User: How does an antibody grip a site where greasy and aromatic side chains sit among glutamines and a charged lysine? The target is a SulA-like SOS-response cell division inhibitor from Idiomarina, possibly just one domain of it.

Target: MQTKLQTLIQQGLVWHGQVTDNQTATLSSGFSSLDTALGGGWQYPGLHEWQLQTPFSEQALLLPLIQHAVQQKLSVFWVNPPAWLSAAGLHHYGLNESMQVVVQTSAEKAAWAFEQILQTKNALALGWFAQKETTAQSVRRWYKAAQTGQMGVVLSEPALNEEARAYSNRVRLKLGESGVTLDILKRKVGWPLEGVVLN

Starting antibody Fv: VH: EVQLVESGGGLVQPGGSLRLSCAASGFRFSLYFMSWVRQAPGKGLEWVSLIGLSDISTYYADSVKGRFTISRDNSKNTLYLQMNSLRAEDTAVYYCARDNQPVVLTGLGVWGQGTLVTVSS VL: DIQMTQSPSSLSASVGDRVTITCQASQDISKDLNWYQQKPGKAPKLLIYDAKKLQTGVPSRFSGSGSGTDFTFTISSLQPEDIATYYCQQDGPFPFTFGQGTKVEIK

In silico complex, binder last:
């Protein structure tokens, strides 16, 4: 077992050029190209930003993530999800009332609620925030909160200013006819990468 | 059907300790922020402490910070208040209260009937 | 700490009267203000949250308004069962704070 793990780390180290040992696990994105680019997947625990250049583009990344949550018996917290998700879409992911909590509140209260959820074990936190609500201070608080809990995803419109934020990974999604492509604006292990195609 | 029941109040000497419990039923306890609020005899309401969805996030009034510890056991649907170094001014009815809505702060929508703590020589 | 100042400290009114209680915060608390009713010997009961939102099961004669620092609680037509002490409370910045209370009596 130790030899297998060391081999995988060495391949990752060569790929990324820098790694502290397995201090942070990863959760597969469901796409091998994205997993390779992220160094195995979404870091867990961690906080990730999905910038939605194309409407509804988050569906492609949400579906594998929610399937993992179902398998792990995680509670999924939806903070201010868009109307199309809160209406009928939640049944599409196979979640019942006991596995999910929908939080609909003002923007000012949502940030604090999101922080509290990120500190909760066995939780996946998904939060829709406008870019103006994702201040450097709020994101630092969320990032710190996530380190004691599970994983969080912040979903927002594309940033006009690419100001630094304490996310583990920052991606920008575009949905086209042949699927989702994305740019990795920031990744925990490696340099930014454009044009990742999800297959 | 939603109920909060406090217990553990009583008479204690200054400098003593007391632990209050609040048994919750009829709702998903782990989804709600919980507070302790106290009321000295003949006086108004004073917020004492709030706990987040787990023991990680705790907040205290300045008058009790360092002496009181709020905690919760989500598997037992129970909220606690450990009160140390008690003073005469801590004499009050202590209420357990639940926030009105899950996961957000929108007022204290559910209250217990309170438990009396008397700190006297 | 934010101080909450209620006015008046007590009042007497007749059944059917319009009753108004004010609450002033020492600094801007946006809409993070709640109103509670407490009858003698009973636990408080939430009536209004987020300055103006009526709690489920609360009669429509109760209402709240205001934002920032100045808030108002109104009973449009006082009923005998409304004899109580009323408290405002801010739940914006920690620590949360209550007003001193307003005792409402029937003449």
């Amino acid at each position: 077992m130790q030899t297998k793990l060391q081999t995988l780390i060495q391949q990752g180290l060569v790929w990324h050029g820098q790694v502290t040992d397995n201090q942070t696990a990863t959760l597969s994105s469901g796409f091998s190209s994205l997993d390779t680019a992220l160094g195995g997947g979404w870091q867990y625990p961690g906080l990730h930003e999905w910038q939605l250049q194309t409407p509804f583009s988050e569906q492609a990344l949400l579906l594998p993530l929610i399937q993992h949550a179902v398998q792990q018996k995680l509670s999924v917290f939806w903070v201010n999800p868009p109307a199309w998700l809160s209406a009928a879409g939640l049944h599409h992911y196979g979640l019942n009332e006991s596995m999910q909590v929908v939080v609909q509140t003002s923007a000012e209260k949502a940030a604090w609620a999101f922080e509290q959820i990120l500190q909760t074990k066995n939780a996946l936190a998904l939060g829709w925030f406008a870019q103006k609500e994702t201040t450097a201070q709020s994101v630092r608080r969320w990032y710190k909160a996530a380190q004691t809990g599970q994983m969080g995803v912040v979903l927002s419109e594309p940033a006009l200013n690419e100001e630094a934020r304490a996310y583990s990974n920052r991606v920008r999604l575009k949905l086209g006819e042949s699927g989702v492509t994305l740019d990795i604006l920031k990744r925990k292990v490696g340099w930014p990468l454009e044009g990742v195609v999800l297959n | 059907e939603v109920q909060l029941v406090e217990s553990g109040g009583g008479l204690v000497q200054p400098g003593g300790s007391l632990r209050l419990s609040c048994a919750a039923s009829g709702f998903r306890f782990s989804l709600y922020f919980m507070s302790w609020v106290r009321q000295a005899p003949g006086k108004g309401l004073e917020w004492v402490s709030l706990i987040g969805l787990s023991d990680i996030s705790t907040y205290y009034a300045d008058s009790v910070k360092g002496r009181f510890t709020i905690s919760r056991d989500n598997s037992k649907n129970t909220l606690y208040l450990q009160m140390n170094s008690l003073r005469a001014e801590d004499t009050a009815v202590y209420y357990c209260a639940r926030d009105n809505q899950p996961v957000v702060l929108t007022g204290l929508g559910v209250w217990g009937q309170g438990t009396l703590v008397t700190v006297s020589s | 700490d934010i101080q909450m100042t209620q006015s008046p400290s007590s009042l007497s009114a007749s059944v059917g009267d319009r009753v108004t209680i004010t609450c002033q915060a020492s600094q801007d608390i946006s809409k993070d203000l709640n109103w509670y009713q407490q009858k003698p010997g009973k636990a408080p009961k939430l009536l209004i949250y987020d300055a103006k939102k009526l709690q489920t099961g609360v009669p429509s004669r109760f209402s709240g308004s205001g934002s920032g620092t100045d808030f108002t609680f109104t009973i449009s037509s006082l009923q005998p069962e409304d004899i109580a002490t009323y408290y405002c409370q801010q739940d914006g910045p920690f620590p949360f704070t209550f007003g001193q209370g307003t005792k409402v009596e029937i003449k």

Expert: It has to cover the nonpolar surface while giving buried polar groups partners to replace water. All structures and changes in binding here are computed predictions, unconfirmed by experiment. Numbering runs sequentially along each chain.

User: The first step mutates heavy-chain Ser57 to Pro and light-chain Ser30 to Tyr. What do those serines touch?

Expert: Ser57, in CDR-H2, hydrogen-bonds to target Gln116 and Gln119, while Ser30 has no lasting contact. The pair is predicted to be strongly damaging, and no reliable complex emerges. Proline lacks the hydroxyl and backbone NH that could serve those glutamines, though the tyrosine may share the blame. The starting design remains the parent sequence.

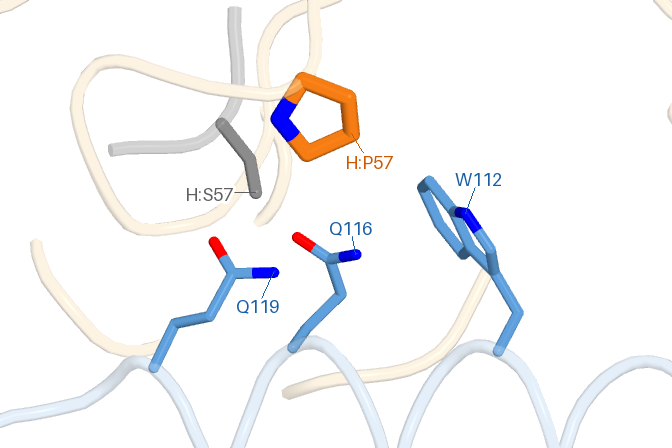
Heavy-chain Ser57 to Pro near target Trp112, Gln116 and Gln119, with the old side chain gray, the new one orange and target residues blue. These views use one predicted model apiece and draw its polar contacts as dashes; a bond that most other predictions lack is treated as absent in the text.

User: What about heavy-chain Gly52 to Asp?

Expert: This CDR-H2 glycine just grazes target Gln116. The mutation is predicted to destabilize the complex greatly, leaving its arrangement uncertain. There may be no room for a side chain here.

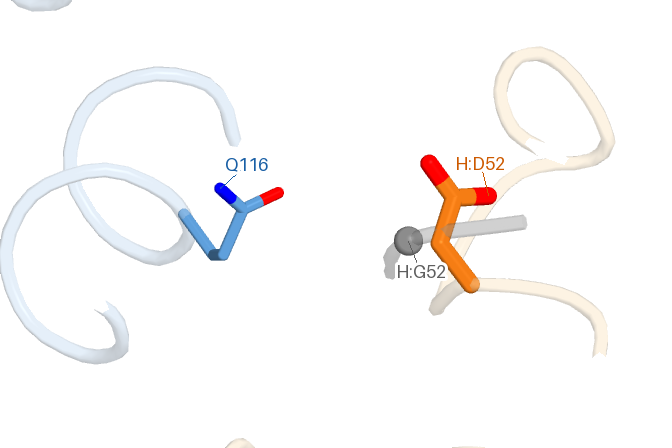
Heavy-chain Gly52 to Asp beside target Gln116.

User: And heavy-chain Ser54 to Phe, in the same loop?

Expert: Ser54 only brushes target Gln119. Phenylalanine is predicted to be severely damaging. Without a dependable model the cause is unclear, but a large nonpolar ring may suit this polar edge poorly.

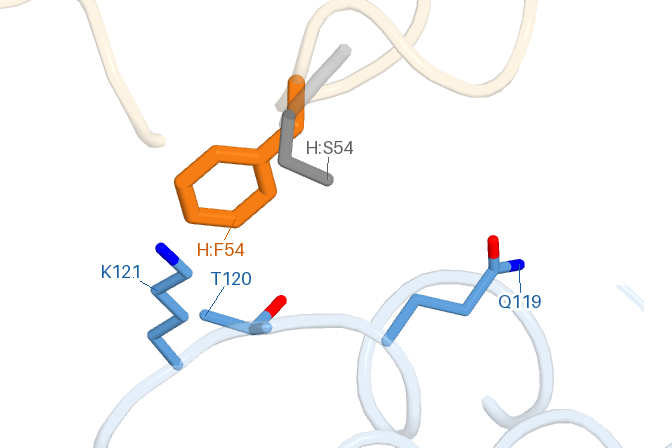
Heavy-chain Ser54 to Phe with target Gln119, Thr120 and Lys121.

User: In CDR-H3, what happens with heavy-chain Val103 to Pro plus Leu105 to Gly?

Expert: Heavy-chain Val103 nestles against the target's own Val103, Ala113 and Ile117. Leu105 lies against target Trp112, and its backbone hydrogen-bonds to Lys109. Together the mutations are predicted to destabilize the complex sharply, with no trustworthy placement. They probably strip away nonpolar contact and reshape the loop, but their effects cannot be separated.

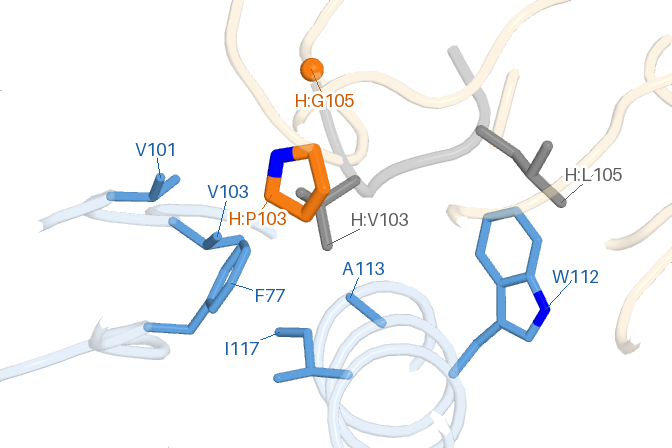
Heavy-chain Val103 to Pro and Leu105 to Gly near target Val103, Trp112, Ala113 and Ile117.

User: Suppose heavy-chain Phe33 goes to Tyr and light-chain Phe94 to Trp.

Expert: Both rings touch target Trp112, and Phe33, in CDR-H1, also meets Gln116. The step is predicted to be tolerated, without gain, so the parent sequence stays. Tyr33 keeps both contacts, Trp94 makes no consistent one, and heavy-chain Val103 loses target Ala113. The added bulk seems to buy nothing.

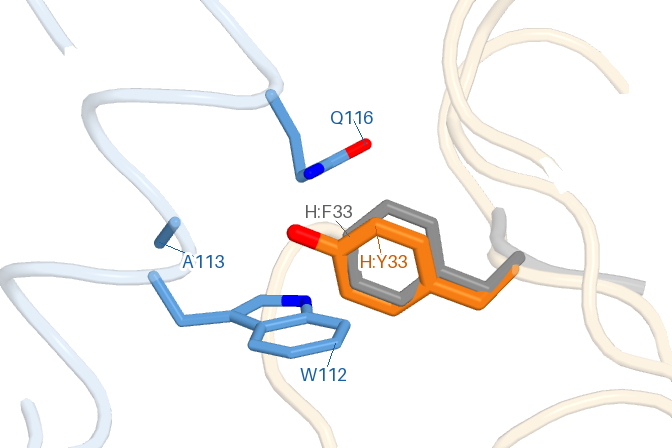
Heavy-chain Phe33 to Tyr with target Trp112, Ala113 and Gln116.

User: How does heavy-chain Tyr59 to Phe fare?

Expert: Tyr59, in CDR-H2, rests against target Trp112. Removing its hydroxyl is predicted to be tolerated, though not enough to change the parent sequence. Phe59 still meets Trp112, suggesting that the ring is what matters. Meanwhile the backbone of heavy-chain Leu53 gains a hydrogen bond to target Gln116, and light-chain Phe94 slips off Trp112.

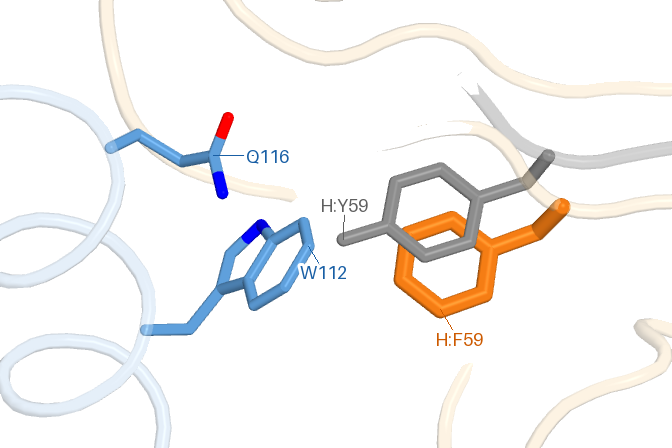
Heavy-chain Tyr59 to Phe beside target Trp112 and Gln116.

User: What if heavy-chain Ser57 becomes Lys and light-chain Asp32 becomes Phe?

Expert: Ser57 bonds to the two target glutamines, and Asp32, in CDR-L1, forms a salt bridge with target Lys109 while lying near the like-charged Glu108. The combination is predicted to be plainly damaging, and the binding geometry is unresolved. Phenylalanine cannot pair with a charge, and lysine is probably too long to copy serine's bonds. Either could be responsible.

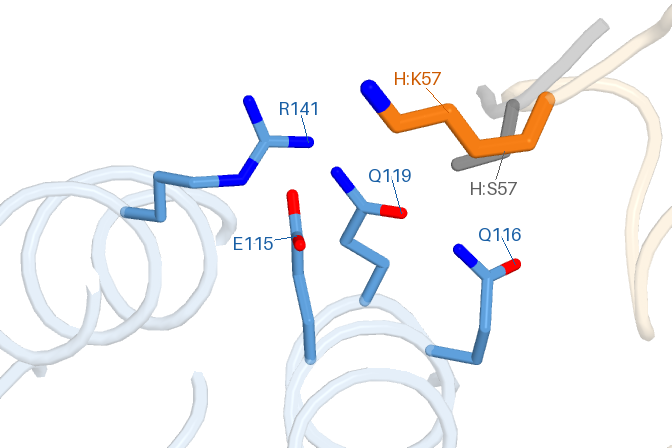
Heavy-chain Ser57 to Lys among target Glu115, Gln116, Gln119 and Arg141.

User: And heavy-chain Ser57 to Phe by itself?

Expert: This replaces the partner of target Gln116 and Gln119 and nothing else. It is predicted to destabilize the complex heavily, yielding no credible structure. With proline and lysine also appearing in unfavorable steps, the position likely needs a small hydrogen-bonding side chain.

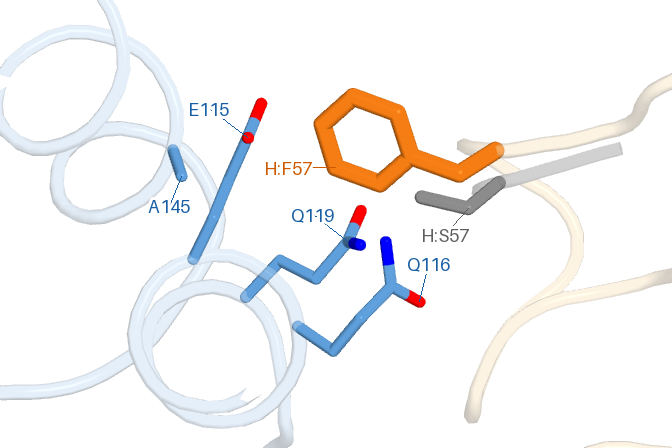
Heavy-chain Ser57 to Phe among target Glu115, Gln116, Gln119 and Ala145.

User: What comes of heavy-chain Ile56 to Leu with Tyr59 to Phe?

Expert: Ile56 leans on target Gln119, and Tyr59 on Trp112. The pair is predicted to be tolerated, and the parent sequence is unchanged. Both new residues keep those contacts, presumably because each preserves size and nonpolar surface.

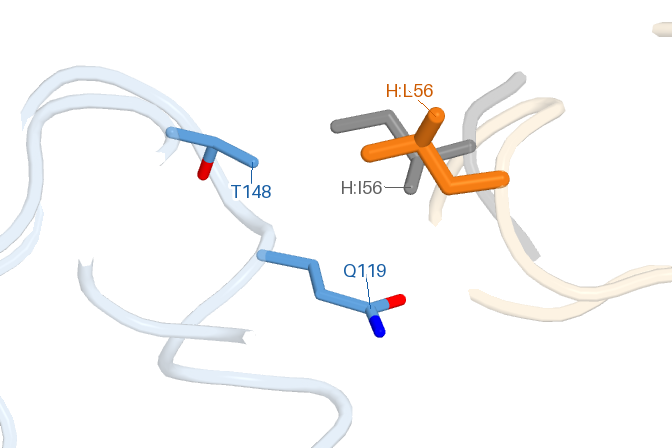
Heavy-chain Ile56 to Leu near target Gln119 and Thr148.

User: How about heavy-chain Leu105 to Pro with light-chain Asp50 to Glu?

Expert: Leu105 touches target Trp112 and bonds to Lys109 through its backbone, while Asp50, in CDR-L2, makes a salt bridge to that lysine. This step is predicted to be clearly advantageous, and both mutations enter the parent sequence. Pro105 keeps both interactions, whereas Glu50 has no persistent contact. Heavy-chain Leu53, Pro102 and Val104 now reach target Thr120, Val101 and Lys109, respectively. Proline may stiffen CDR-H3 in a useful shape, as glycine would not, but neither mutation is tested alone.

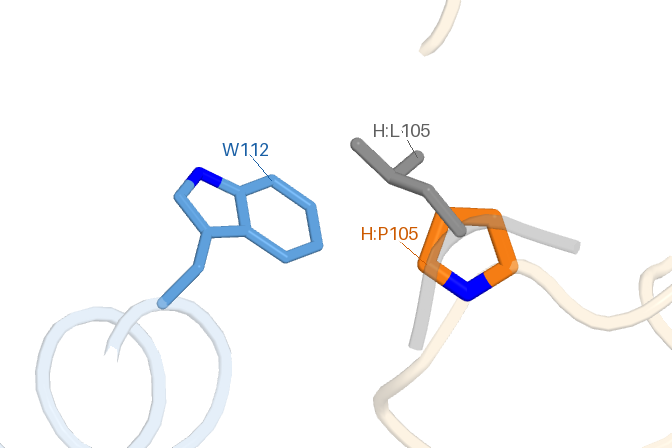
Heavy-chain Leu105 to Pro beside target Trp112.

User: What does heavy-chain Thr106 to Lys do?

Expert: This CDR-H3 threonine has no regular partner on the target. Lysine is predicted to be tolerated, and is not carried forward from this step. It hydrogen-bonds to the backbone of target Gln104, while heavy-chain Leu53 loses Thr120. The two changes may cancel, or the new bond may be worth little against competing water.

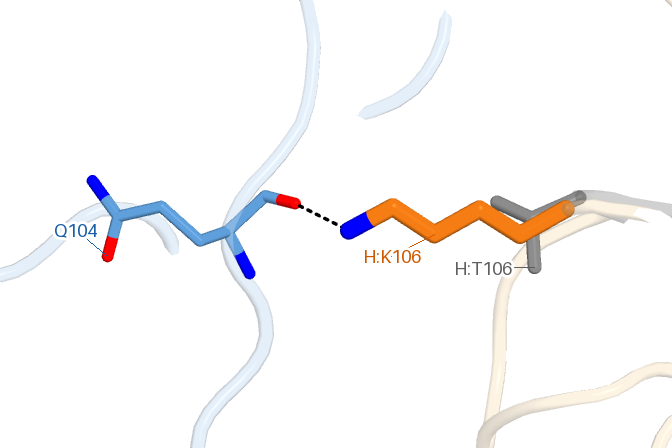
Heavy-chain Thr106 to Lys with target Gln104.

User: And heavy-chain Val104 to His plus light-chain Asp32 to Tyr?

Expert: Val104 touches target Val103, Thr105 and Lys109, and Asp32 lies against Lys109 in a salt bridge. The mutations are predicted to be very damaging, and the antibody finds no well-defined position. Histidine may crowd a snug spot and tyrosine gives up the charge pairing, so either could explain it.

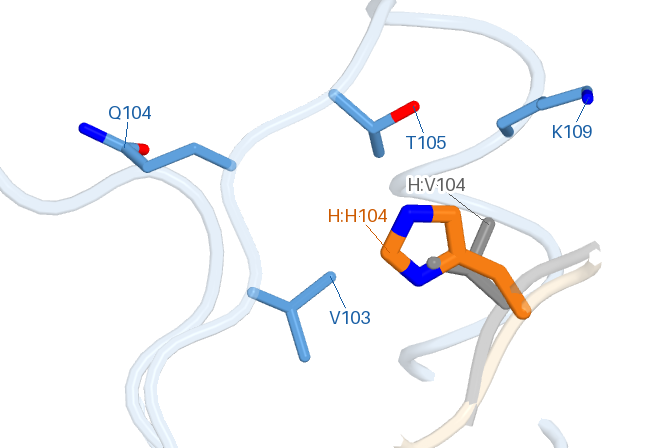
Heavy-chain Val104 to His near target Val103, Gln104, Thr105 and Lys109.

User: What is the effect of heavy-chain Val103 to Phe?

Expert: In the current parent sequence, the valine contacts target Phe77, Ala113 and Ile117. Phenylalanine is predicted to destabilize the complex severely, leaving no convincing fit. It matches the greasy chemistry, so shape is the likely problem: this hollow between strand and helix seems sized for valine.

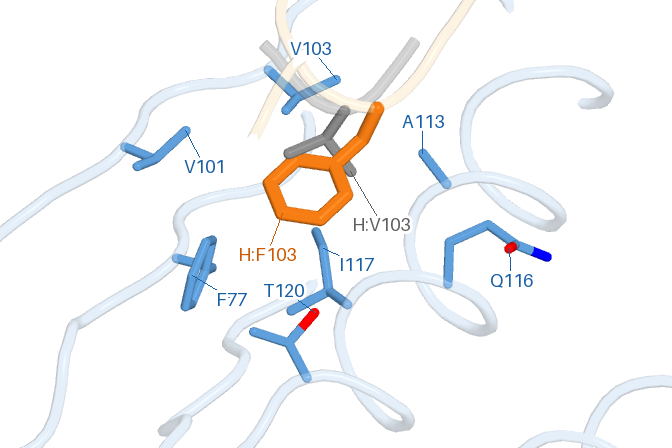
Heavy-chain Val103 to Phe among target Phe77, Val101, Val103, Ala113 and Ile117.

User: What happens when heavy-chain Leu31 to Tyr accompanies Thr106 to Lys?

Expert: Leu31, in CDR-H1, covers target Phe77 and Val101, while Thr106 has no stable contact. The pair is predicted to stabilize the complex distinctly, and both join the parent sequence. Tyr31 keeps leucine's contacts, touches and hydrogen-bonds to target Ser75, and bonds to the backbone of Ser98. Lys106 again bonds to the target Gln104 backbone, while heavy-chain Val104 loses target Val103. Since Lys106 alone is neutral, tyrosine probably supplies the gain, its ring covering the nonpolar patch and its hydroxyl reaching the polar rim.

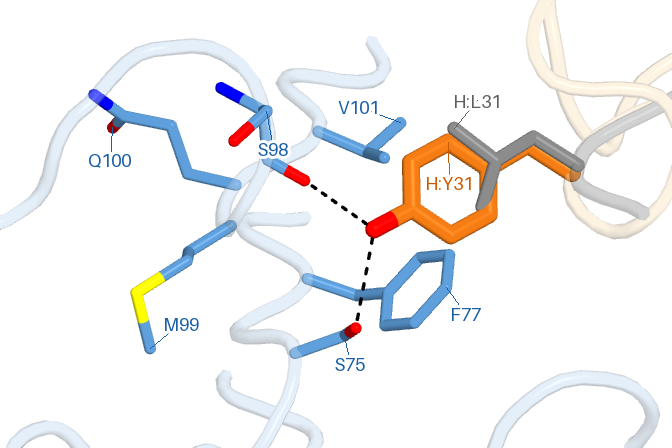
Heavy-chain Leu31 to Tyr near target Ser75, Phe77, Ser98 and Val101.

User: What about heavy-chain Ile56 to Val together with Val103 to Leu?

Expert: Ile56 meets target Gln119, and heavy-chain Val103 sits against target Phe77, Val103, Ala113 and Ile117. The step is predicted to be highly damaging, with no reliable docking. Leucine overfilling the hollow would agree with the phenylalanine result, but shortening Ile56 may contribute.

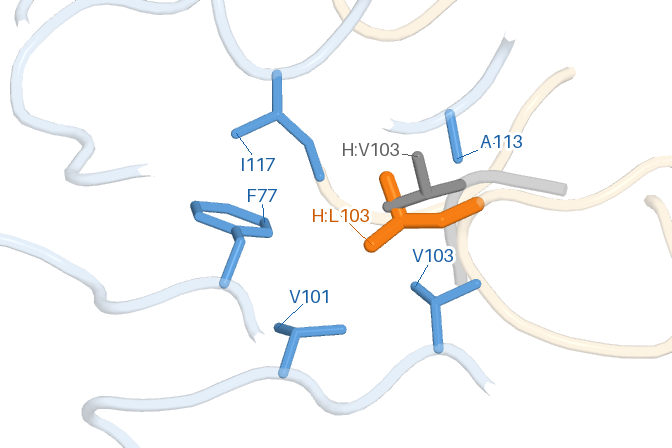
Heavy-chain Val103 to Leu among target Phe77, Val101, Val103, Ala113 and Ile117.

User: And heavy-chain Gly52 to Leu with light-chain Asp32 to Glu?

Expert: Gly52 skims target Gln116, and Asp32 pairs with Lys109. These mutations are predicted to destabilize the complex greatly, and its structure becomes doubtful. Leucine, like aspartate earlier, may not fit in glycine's place. Glutamate keeps the charge but lengthens the reach, and its own effect is unknown.

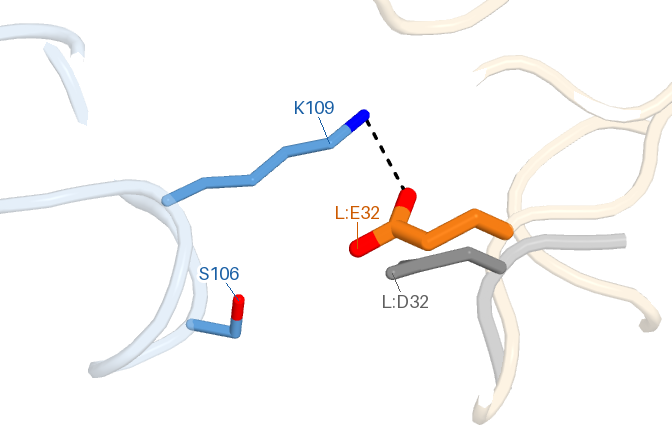
Light-chain Asp32 to Glu near target Ser106 and Lys109.

User: How does heavy-chain Phe33 to Leu fare?

Expert: The ring touches target Trp112 and Gln116. Leucine is predicted to be strongly advantageous and enters the parent sequence. It keeps Trp112 and gives up Gln116, while heavy-chain Val104 regains target Val103. A smaller side chain may let the loops settle closer, which tyrosine would not allow, though the contacts alone hardly explain so large a gain.

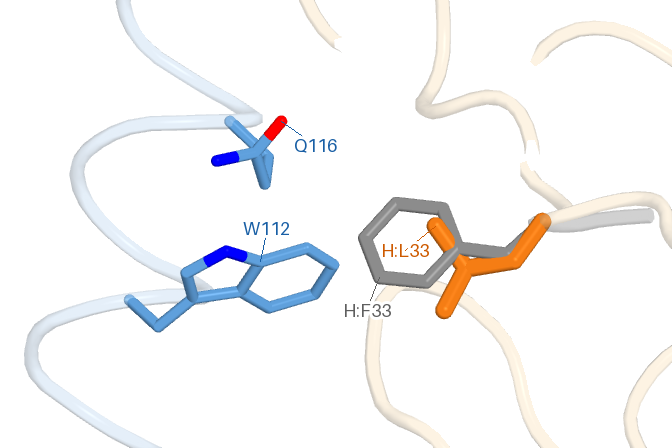
Heavy-chain Phe33 to Leu beside target Trp112 and Gln116.

User: Which design is best overall?

Expert: The one carrying heavy-chain Leu31 to Tyr, Phe33 to Leu, Leu105 to Pro and Thr106 to Lys, plus light-chain Asp50 to Glu. It is predicted to bind far better than the start, with a confidently modelled interface.

Its sequence: VH: EVQLVESGGGLVQPGGSLRLSCAASGFRFSYYLMSWVRQAPGKGLEWVSLIGLSDISTYYADSVKGRFTISRDNSKNTLYLQMNSLRAEDTAVYYCARDNQPVVPKGLGVWGQGTLVTVSS VL: DIQMTQSPSSLSASVGDRVTITCQASQDISKDLNWYQQKPGKAPKLLIYEAKKLQTGVPSRFSGSGSGTDFTFTISSLQPEDIATYYCQQDGPFPFTFGQGTKVEIK

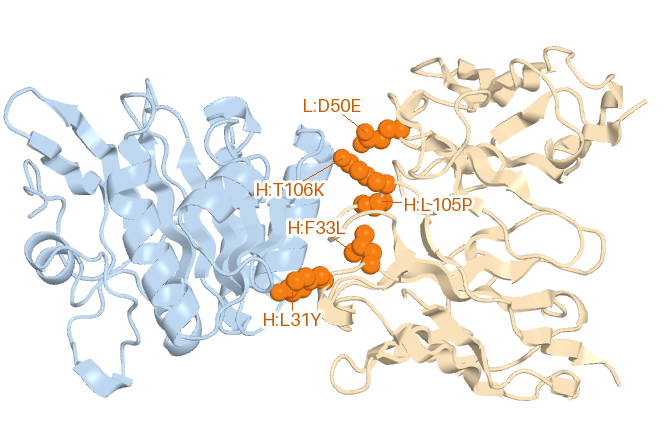
The whole final complex, with the target pale blue, the binder pale orange and side chains that differ from the start as orange spheres.

User: So what does this target want from a binder?

Expert: The predictions favor a closely fitted nonpolar center with polar partners around it. Heavy-chain Val103 fills the hollow formed by target Phe77, Val103, Ala113 and Ile117, flanked by heavy-chain Pro102 and Val104. Target Trp112 is best surrounded by compact heavy-chain Leu33 and Pro105, an aromatic ring at heavy-chain position 59, and light-chain Phe94.

At the rim, they favor heavy-chain Tyr31 for target Ser75 and Ser98, small polar heavy-chain Ser57 for Gln116 and Gln119, and isoleucine or leucine at heavy-chain position 56. Target Lys109 is met by salt bridges from light-chain Asp32 and Asp91. Every step replacing Asp32 is unfavorable, although each includes another mutation.

They disfavor adding a side chain at heavy-chain Gly52, placing a bulky ring at heavy-chain Ser54 or Ser57, and enlarging heavy-chain Val103.